# Fitting a minibinder to NADH-quinone oxidoreductase

A surface that mixes oily side chains with acidic and basic ones poses a chemical problem: a binder must cover the nonpolar patches without stranding charged groups away from water or a partner. Here a 64-residue minibinder, with four strands and a helix, faces such a surface on NADH-quinone oxidoreductase from a candidate division Zixibacteria bacterium.

Target sequence: MQNEQLVSQLVEKFGAQAEKVELNPAQPALVVDKSILVEFLKQIKEDENFKIDYLSCISAVDYLENGMEMNYHLCSIELRYKLTVKVKLDREKPEVPTIREIHPGADWHEREAWELFGIDIKGHPNLKTLLLPEDWKDGWPMRRDWEGNDDFVKMPEF

Starting binder: MKVELLKSVKLRDNIYLEVYLIEDDGVYYIAKLRVDVEEDKIDYMKITRADEEVVEYYIEVYRR

Predicted complex (target, then binder):
Amino acid sequence: MQNEQLVSQLVEKFGAQAEKVELNPAQPALVVDKSILVEFLKQIKEDENFKIDYLSCISAVDYLENGMEMNYHLCSIELRYKLTVKVKLDREKPEVPTIREIHPGADWHEREAWELFGIDIKGHPNLKTLLLPEDWKDGWPMRRDWEGNDDFVKMPEF
Amino acid sequence: MKVELLKSVKLRDNIYLEVYLIEDDGVYYIAKLRVDVEEDKIDYMKITRADEEVVEYYIEVYRR
Repeated sequence: MQNEQLVSQLVEKFGAQAEKVELNPAQPALVVDKSILVEFLKQIKEDENFKIDYLSCISAVDYLENGMEMNYHLCSIELRYKLTVKVKLDREKPEVPTIREIHPGADWHEREAWELFGIDIKGHPNLKTLLLPEDWKDGWPMRRDWEGNDDFVKMPEF
Repeated sequence: MKVELLKSVKLRDNIYLEVYLIEDDGVYYIAKLRVDVEEDKIDYMKITRADEEVVEYYIEVYRR
């Protein structure tokens, strides 16, 4: 099944709660509502036609006044499909359910998104810092309006 | 192997969060490091293999 057909079939199955993103046909993406995220990921993982069974990364994006976005970068190891699932978040109350029961590898990616962007991972059993100090109280360092941002460290050349 | 610093965030006086793009023989990785520049050490490091889409996202979001 070609990637364009994959996305079209997913949009038909999930209706108005899954929207095709018109980007690069080789890099298919969907926007899904946070309320169906867990069930959506479970179904595309377990369905023999999709087998989207590998989570390669979670990325968070801060669009300032245009909200925030969680991006779940997925693939099928067997069928070689790639899919990005996007969830749009209200920047004032950015929250999304944990997907750790579908993709256990999500656990640390979700903690990272929480500690760096302040996205509330609902149902995550252990939101502790990974990269930030344990006693961190200075906000969410990867948000674009964080006041300590943009320090430069020059790399040595070899 | 090629290493590019995408973003550096000062967390405290001597503590930085650094995000790197690493390319080695056609394979890409994203590395996130907590660095103590006074003690000249890396306190934490997470390296994840990244495909082209993940690389493009990190470049778009984090490259200065």

All structures are computed, and every effect described comes from a model's assessment of the interface, not from measurement. Each design is built on and compared with the baseline, the best design up to that point.

## The third and fourth strands and the helix

What does L33A do in the binder's third strand, where leucine only grazes target L131? The modelled interface improves, and L33A enters the baseline. Alanine grazes the same residue, so the contacts do not explain the gain.

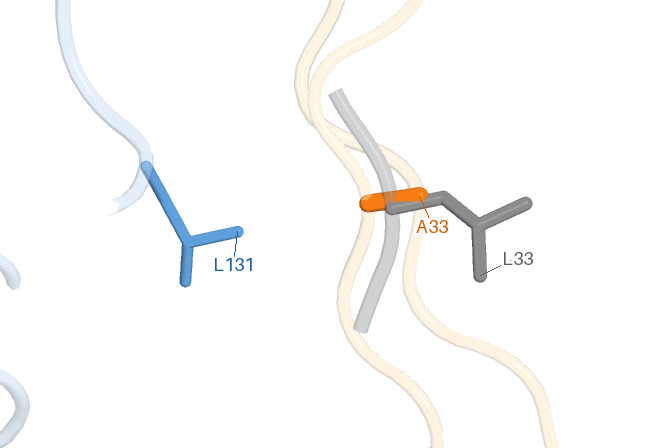
L33A beside target L131, with the old side chain gray, the new one orange and target residues blue. Each close-up shows one of several predicted models, with close polar atoms joined by dashes; the text counts only contacts that most of the models share.

How does the binder fare with K46I and V61T together? In its fourth strand, K46 hydrogen-bonds to target H109 and forms a salt bridge with E112; in its helix, V61 rests against target R144. The design ranks worse, and both changes are dropped. The model cannot place the binder with confidence. Losing lysine's polar bonds is a plausible cause, but this design cannot separate the changes.

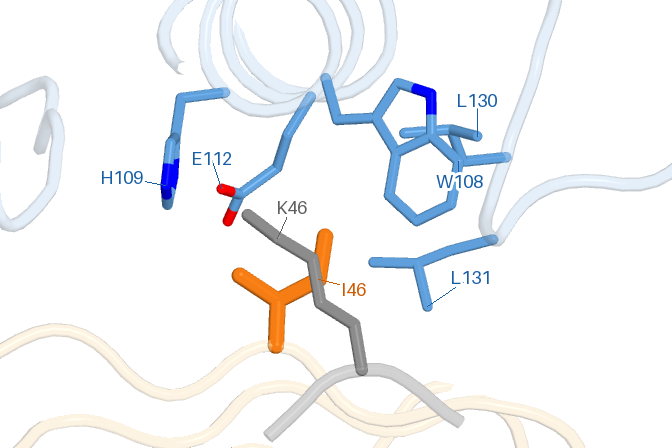
K46I with target W108, H109, E112, L130 and L131.

What follows from V54S, at a helix position that lies against target H73? Predicted binding is weaker, so valine stays. Serine keeps no steady contact, probably because it is too small and polar to supply the same packing surface.

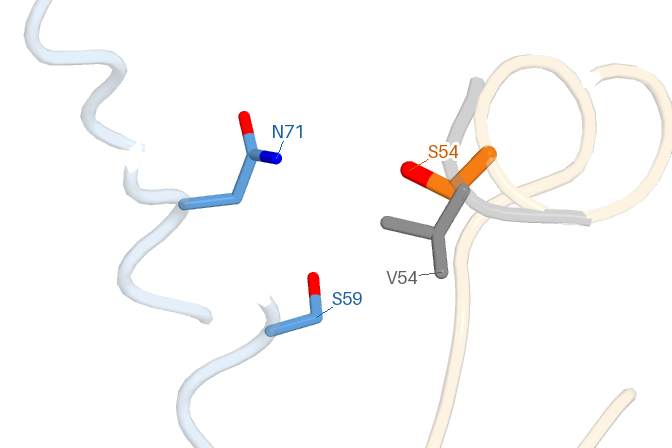
V54S with target S59 and N71, the old binder overlaid on the new pose.

How does K32L play out in the third strand, where lysine touches target L116 and L131 and forms a salt bridge with E112? The predicted effect is negative. Leucine still touches target E112 and L131, but the salt bridge and the L116 contact disappear. Lysine seems to suit this mixed patch because it offers both a hydrocarbon stem and a charged tip.

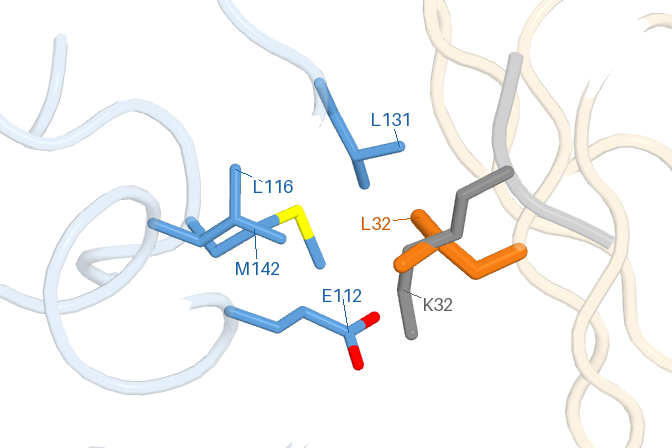
K32L among target E112, L116, L131 and M142.

What about E53Q, which neutralizes a helix glutamate that pairs with target K86 in the baseline? The design ranks about the same and is not adopted. Glutamine lies against target Q27 instead, and binder K7 loses touch with target M142. Neither that contact nor the salt bridge appears essential.

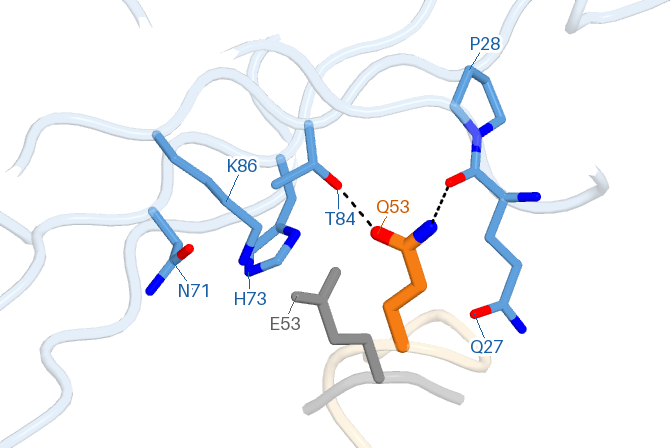
E53Q with target Q27, H73, T84 and K86.

What happens with Y62H, where the helix tyrosine lies against target M142 and hydrogen-bonds to its backbone? The binder is less likely to bind, by the model, and Y62 is retained. Histidine keeps the packing but loses the hydrogen bond, perhaps because it cannot reach as far as tyrosine's hydroxyl.

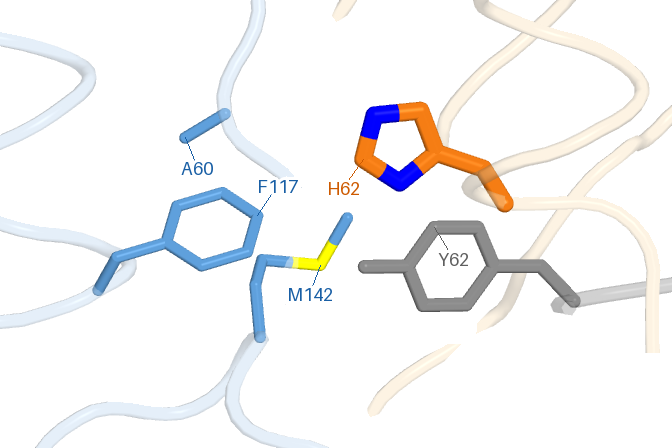
Y62H near target A60, F117 and M142.

## The first strand

What is the effect of V9L with K10Y, given that binder V9 sits against target W146 and K10 only brushes it? The modelled interface deteriorates, and neither is kept. The larger side chains make much the same contacts with W146. Elsewhere, binder K32 replaces K7 against target M142, and binder E53 approaches the like-charged target E69. That repulsion may contribute, but neither change can be singled out.

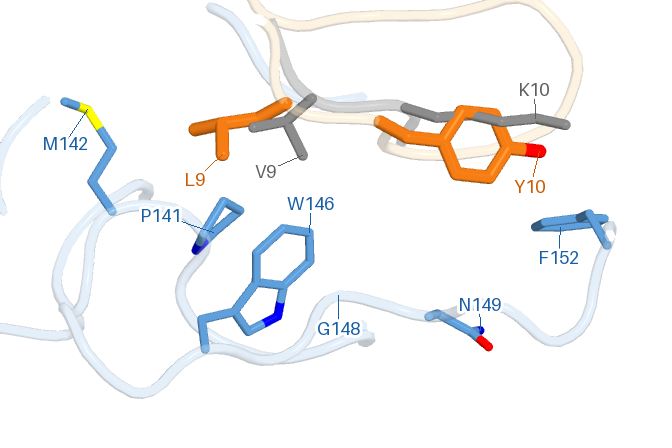
V9L and K10Y with target P141, M142, W146 and N149.

And V9H with K46H, replacing the valine on target W146 and the lysine bonded to target H109 and E112? This design ranks worse and is set aside. Binder H9 keeps W146 and adds a hydrogen bond to target N149. Binder H46 touches H109 and hydrogen-bonds to E112, but the salt bridge is gone. Histidine is mostly uncharged at neutral pH, so lost charge may outweigh the new bonds, though H9 could also be responsible.

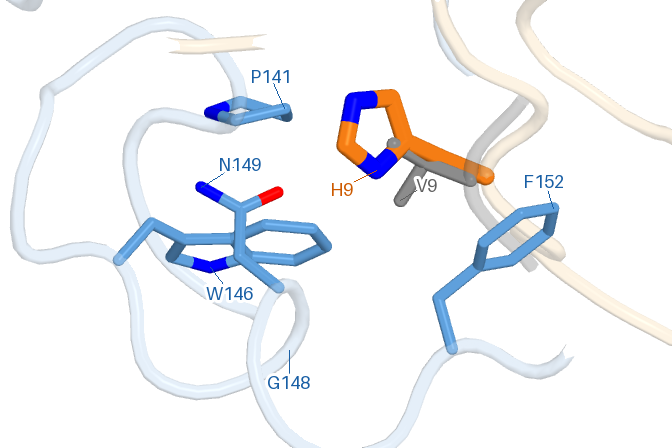
V9H with target P141, W146, N149 and F152.

## Around target M142, Q27 and E112

How do V19I and Y58K affect the region around target M142, which second-strand V19 contacts and helix Y58 just reaches? Predicted binding weakens, leaving the baseline as it is. Binder I19 still meets M142, while K58 hydrogen-bonds to target S59 and the backbone of target I58. The pose shifts, and binder Y57 leaves target V61. The lysine may pull the helix out of place, although its effect is not isolated.

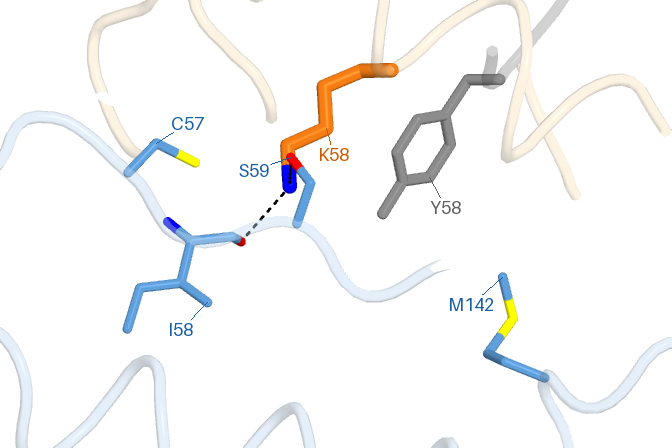
Y58K with target C57, I58, S59 and M142.

What comes of D51T, in a binder loop where aspartate lightly touches target S56, H73 and K82? The predicted effect is negative, so aspartate remains. Threonine settles against target Q27. The contacts offer little explanation, though the negative charge may help near target K82 or stabilize the start of the binder's helix.

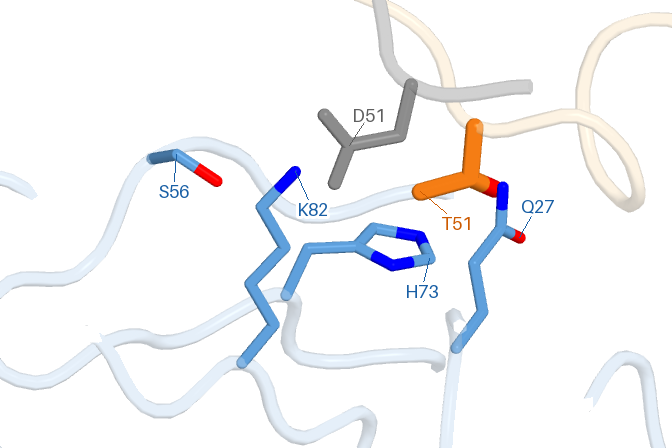
D51T with target Q27, S56, H73 and K82.

What if Y44W is combined with E53R? Fourth-strand Y44 lies on target L130 and L131, and E53 pairs with target K86. By the model, this binder is less likely to bind, and the pair is discarded. Tryptophan finds no steady contact. Arginine touches target Q27, H73 and K82 and hydrogen-bonds to the backbone of L74 and L83, while binder R64 ends up near the like-charged target R144. Lost leucine packing or repulsion could each offset arginine's new contacts.

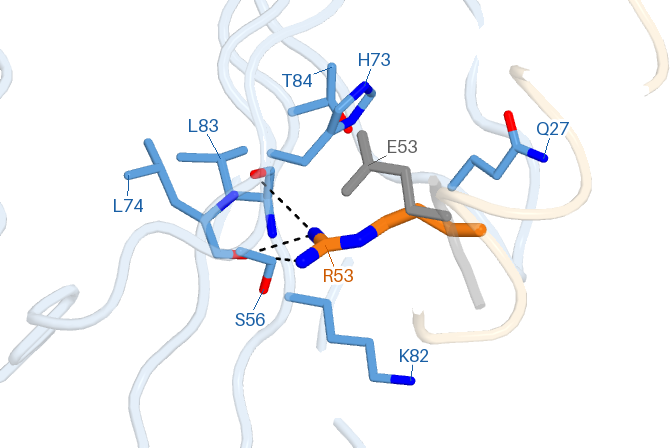
E53R with target Q27, H73, L74, K82 and L83, the old binder overlaid on the new pose.

How does the interface respond to K32D, at the lysine that spans target E112, L116 and L131? It deteriorates in the model, and K32 stays. Aspartate gives up the packing and puts a negative charge beside E112. Together with K32L, this suggests that the position needs a long, positively charged side chain.

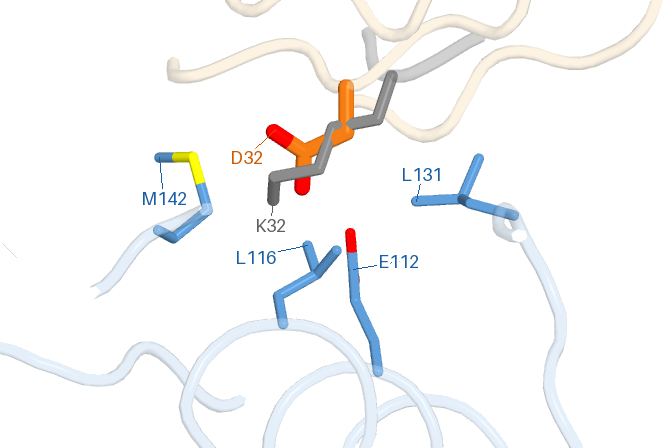
K32D among target E112, L116, L131 and M142.

## The target's tail and neighbouring surfaces

What do E18Q and Y58F bring, when second-strand E18 has no steady contact and Y58 only skims target M142? Predicted binding is stronger, and both join the baseline. Binder Q18 meets target M155, and F58 settles against M142. Along the target's C-terminal tail, binder V3 gains M155, L5 gains F152, and K7 forms a salt bridge with D150. Removing a negative charge may ease the approach of this acidic tail, and phenylalanine may suit methionine better, but the credit cannot be divided.

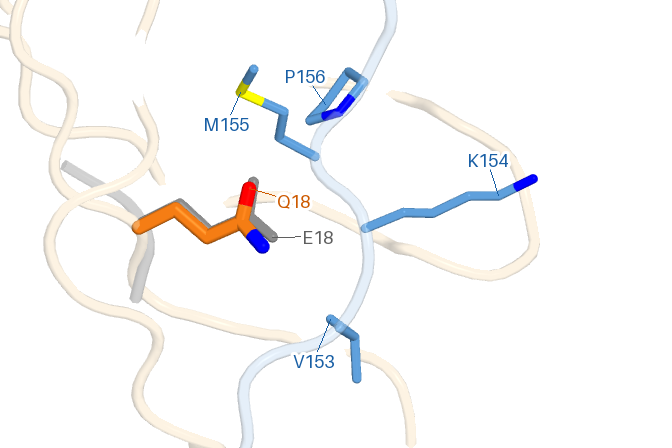
E18Q with target V153, K154, M155 and P156.

What does K46I do alone, replacing the lysine that contacts target H109 and E112 through a hydrogen bond and a salt bridge? The design ranks far worse and is dropped. Again, the binder has no reliable predicted placement. This time the loss belongs to K46I, which suggests that lysine's polar bonds anchor the binder in a way a hydrocarbon cannot.

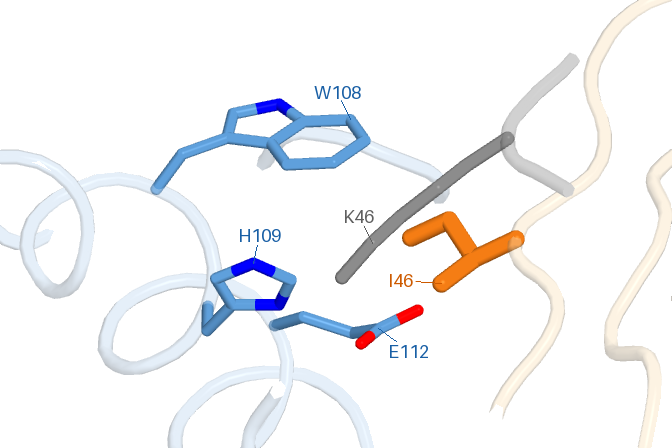
K46I with target W108, H109 and E112.

Where do V35I and Y57V lead? Third-strand V35 touches target P156, while helix Y57 covers target V61 and hydrogen-bonds to the backbone of D62. The predicted effect is negative, and neither is carried forward. Binder I35 has no steady contact, and V57 only grazes target S59 and H73. The first strand gains some contacts, but binder K7 loses target D150 and V19 loses M142. Valine probably lacks tyrosine's reach, though V35I may share the blame.

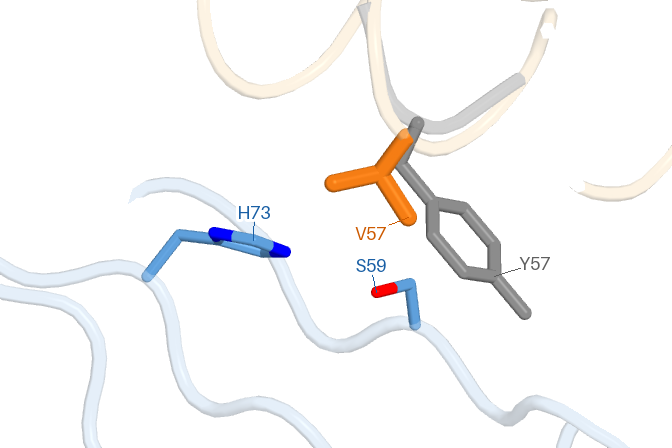
Y57V with target S59 and H73, the old binder overlaid on the new pose.

How do V54L and V61T work out in the helix, where V54 now only brushes target S59 and H73, and V61 meets target R144? The modelled interface improves, and both enter the baseline. Leucine fits against S59, and threonine stays with R144. Binder Y57 gains target Y63, and R64 forms a salt bridge with target D150. Given the V54S result, nonpolar bulk at position 54 plausibly helps, but threonine's share is unresolved.

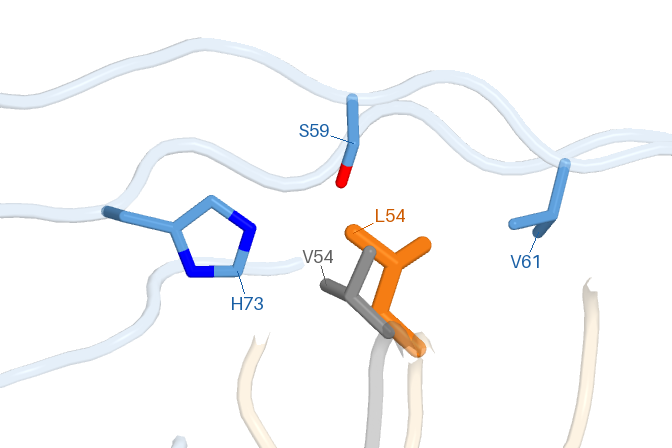
V54L with target S59, V61 and H73.

What is the result of V3A, at a first-strand valine that touches target M155 and F158? Predicted binding is far weaker, so V3 stays. Alanine keeps F158 but loses M155, and a new contact between binder I22 and F158 does not compensate. Valine's extra methyl groups probably help hold the target's tail against the sheet.

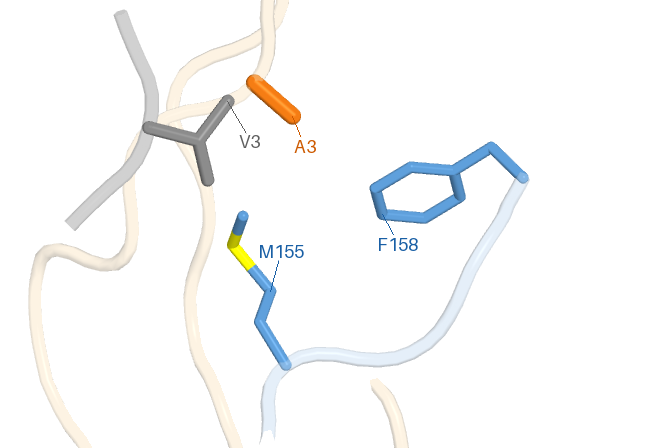
V3A with target M155 and F158.

## What this target wants

The best design carries L33A, E18Q, V54L, Y58F and V61T. It ranks far better than the start, and its interface is predicted with confidence.

Final binder: MKVELLKSVKLRDNIYLQVYLIEDDGVYYIAKARVDVEEDKIDYMKITRADEELVEYFIETYRR

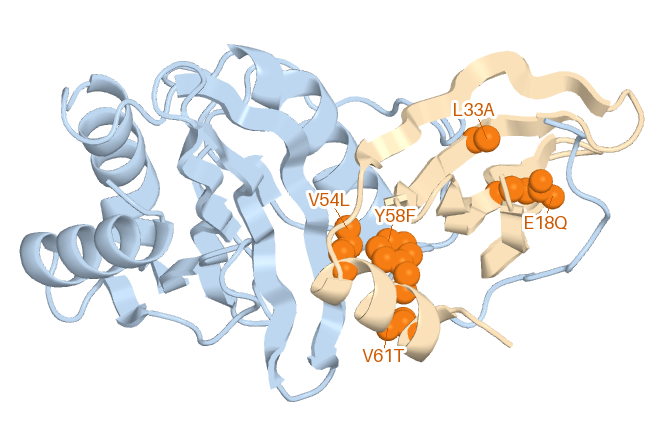
The whole final complex, with the target pale blue, the binder pale orange and side chains that differ from the start as orange spheres.

The predictions favor lysines at binder positions 32 and 46, both paired with target E112, and a nonpolar side chain with valine's bulk at position 3, against target M155 and F158. These lysines and the valine are supported by single changes, as are tyrosine at 62, which reaches the backbone of target M142, aspartate at 51 and alanine at 33. Position 53 tolerates glutamine.

With less certainty, because they come from paired changes, the predictions favor neutral glutamine at binder position 18, leucine at 54, phenylalanine at 58 and threonine at 61, while keeping valine at 9 and tyrosines at 44 and 57.

They argue against removing or reversing the positive charges facing target E112, shrinking binder positions 3 or 54, and shortening the reach of position 62. New hydrogen bonds alone are a poor guide, since several designs gain them and still rank worse.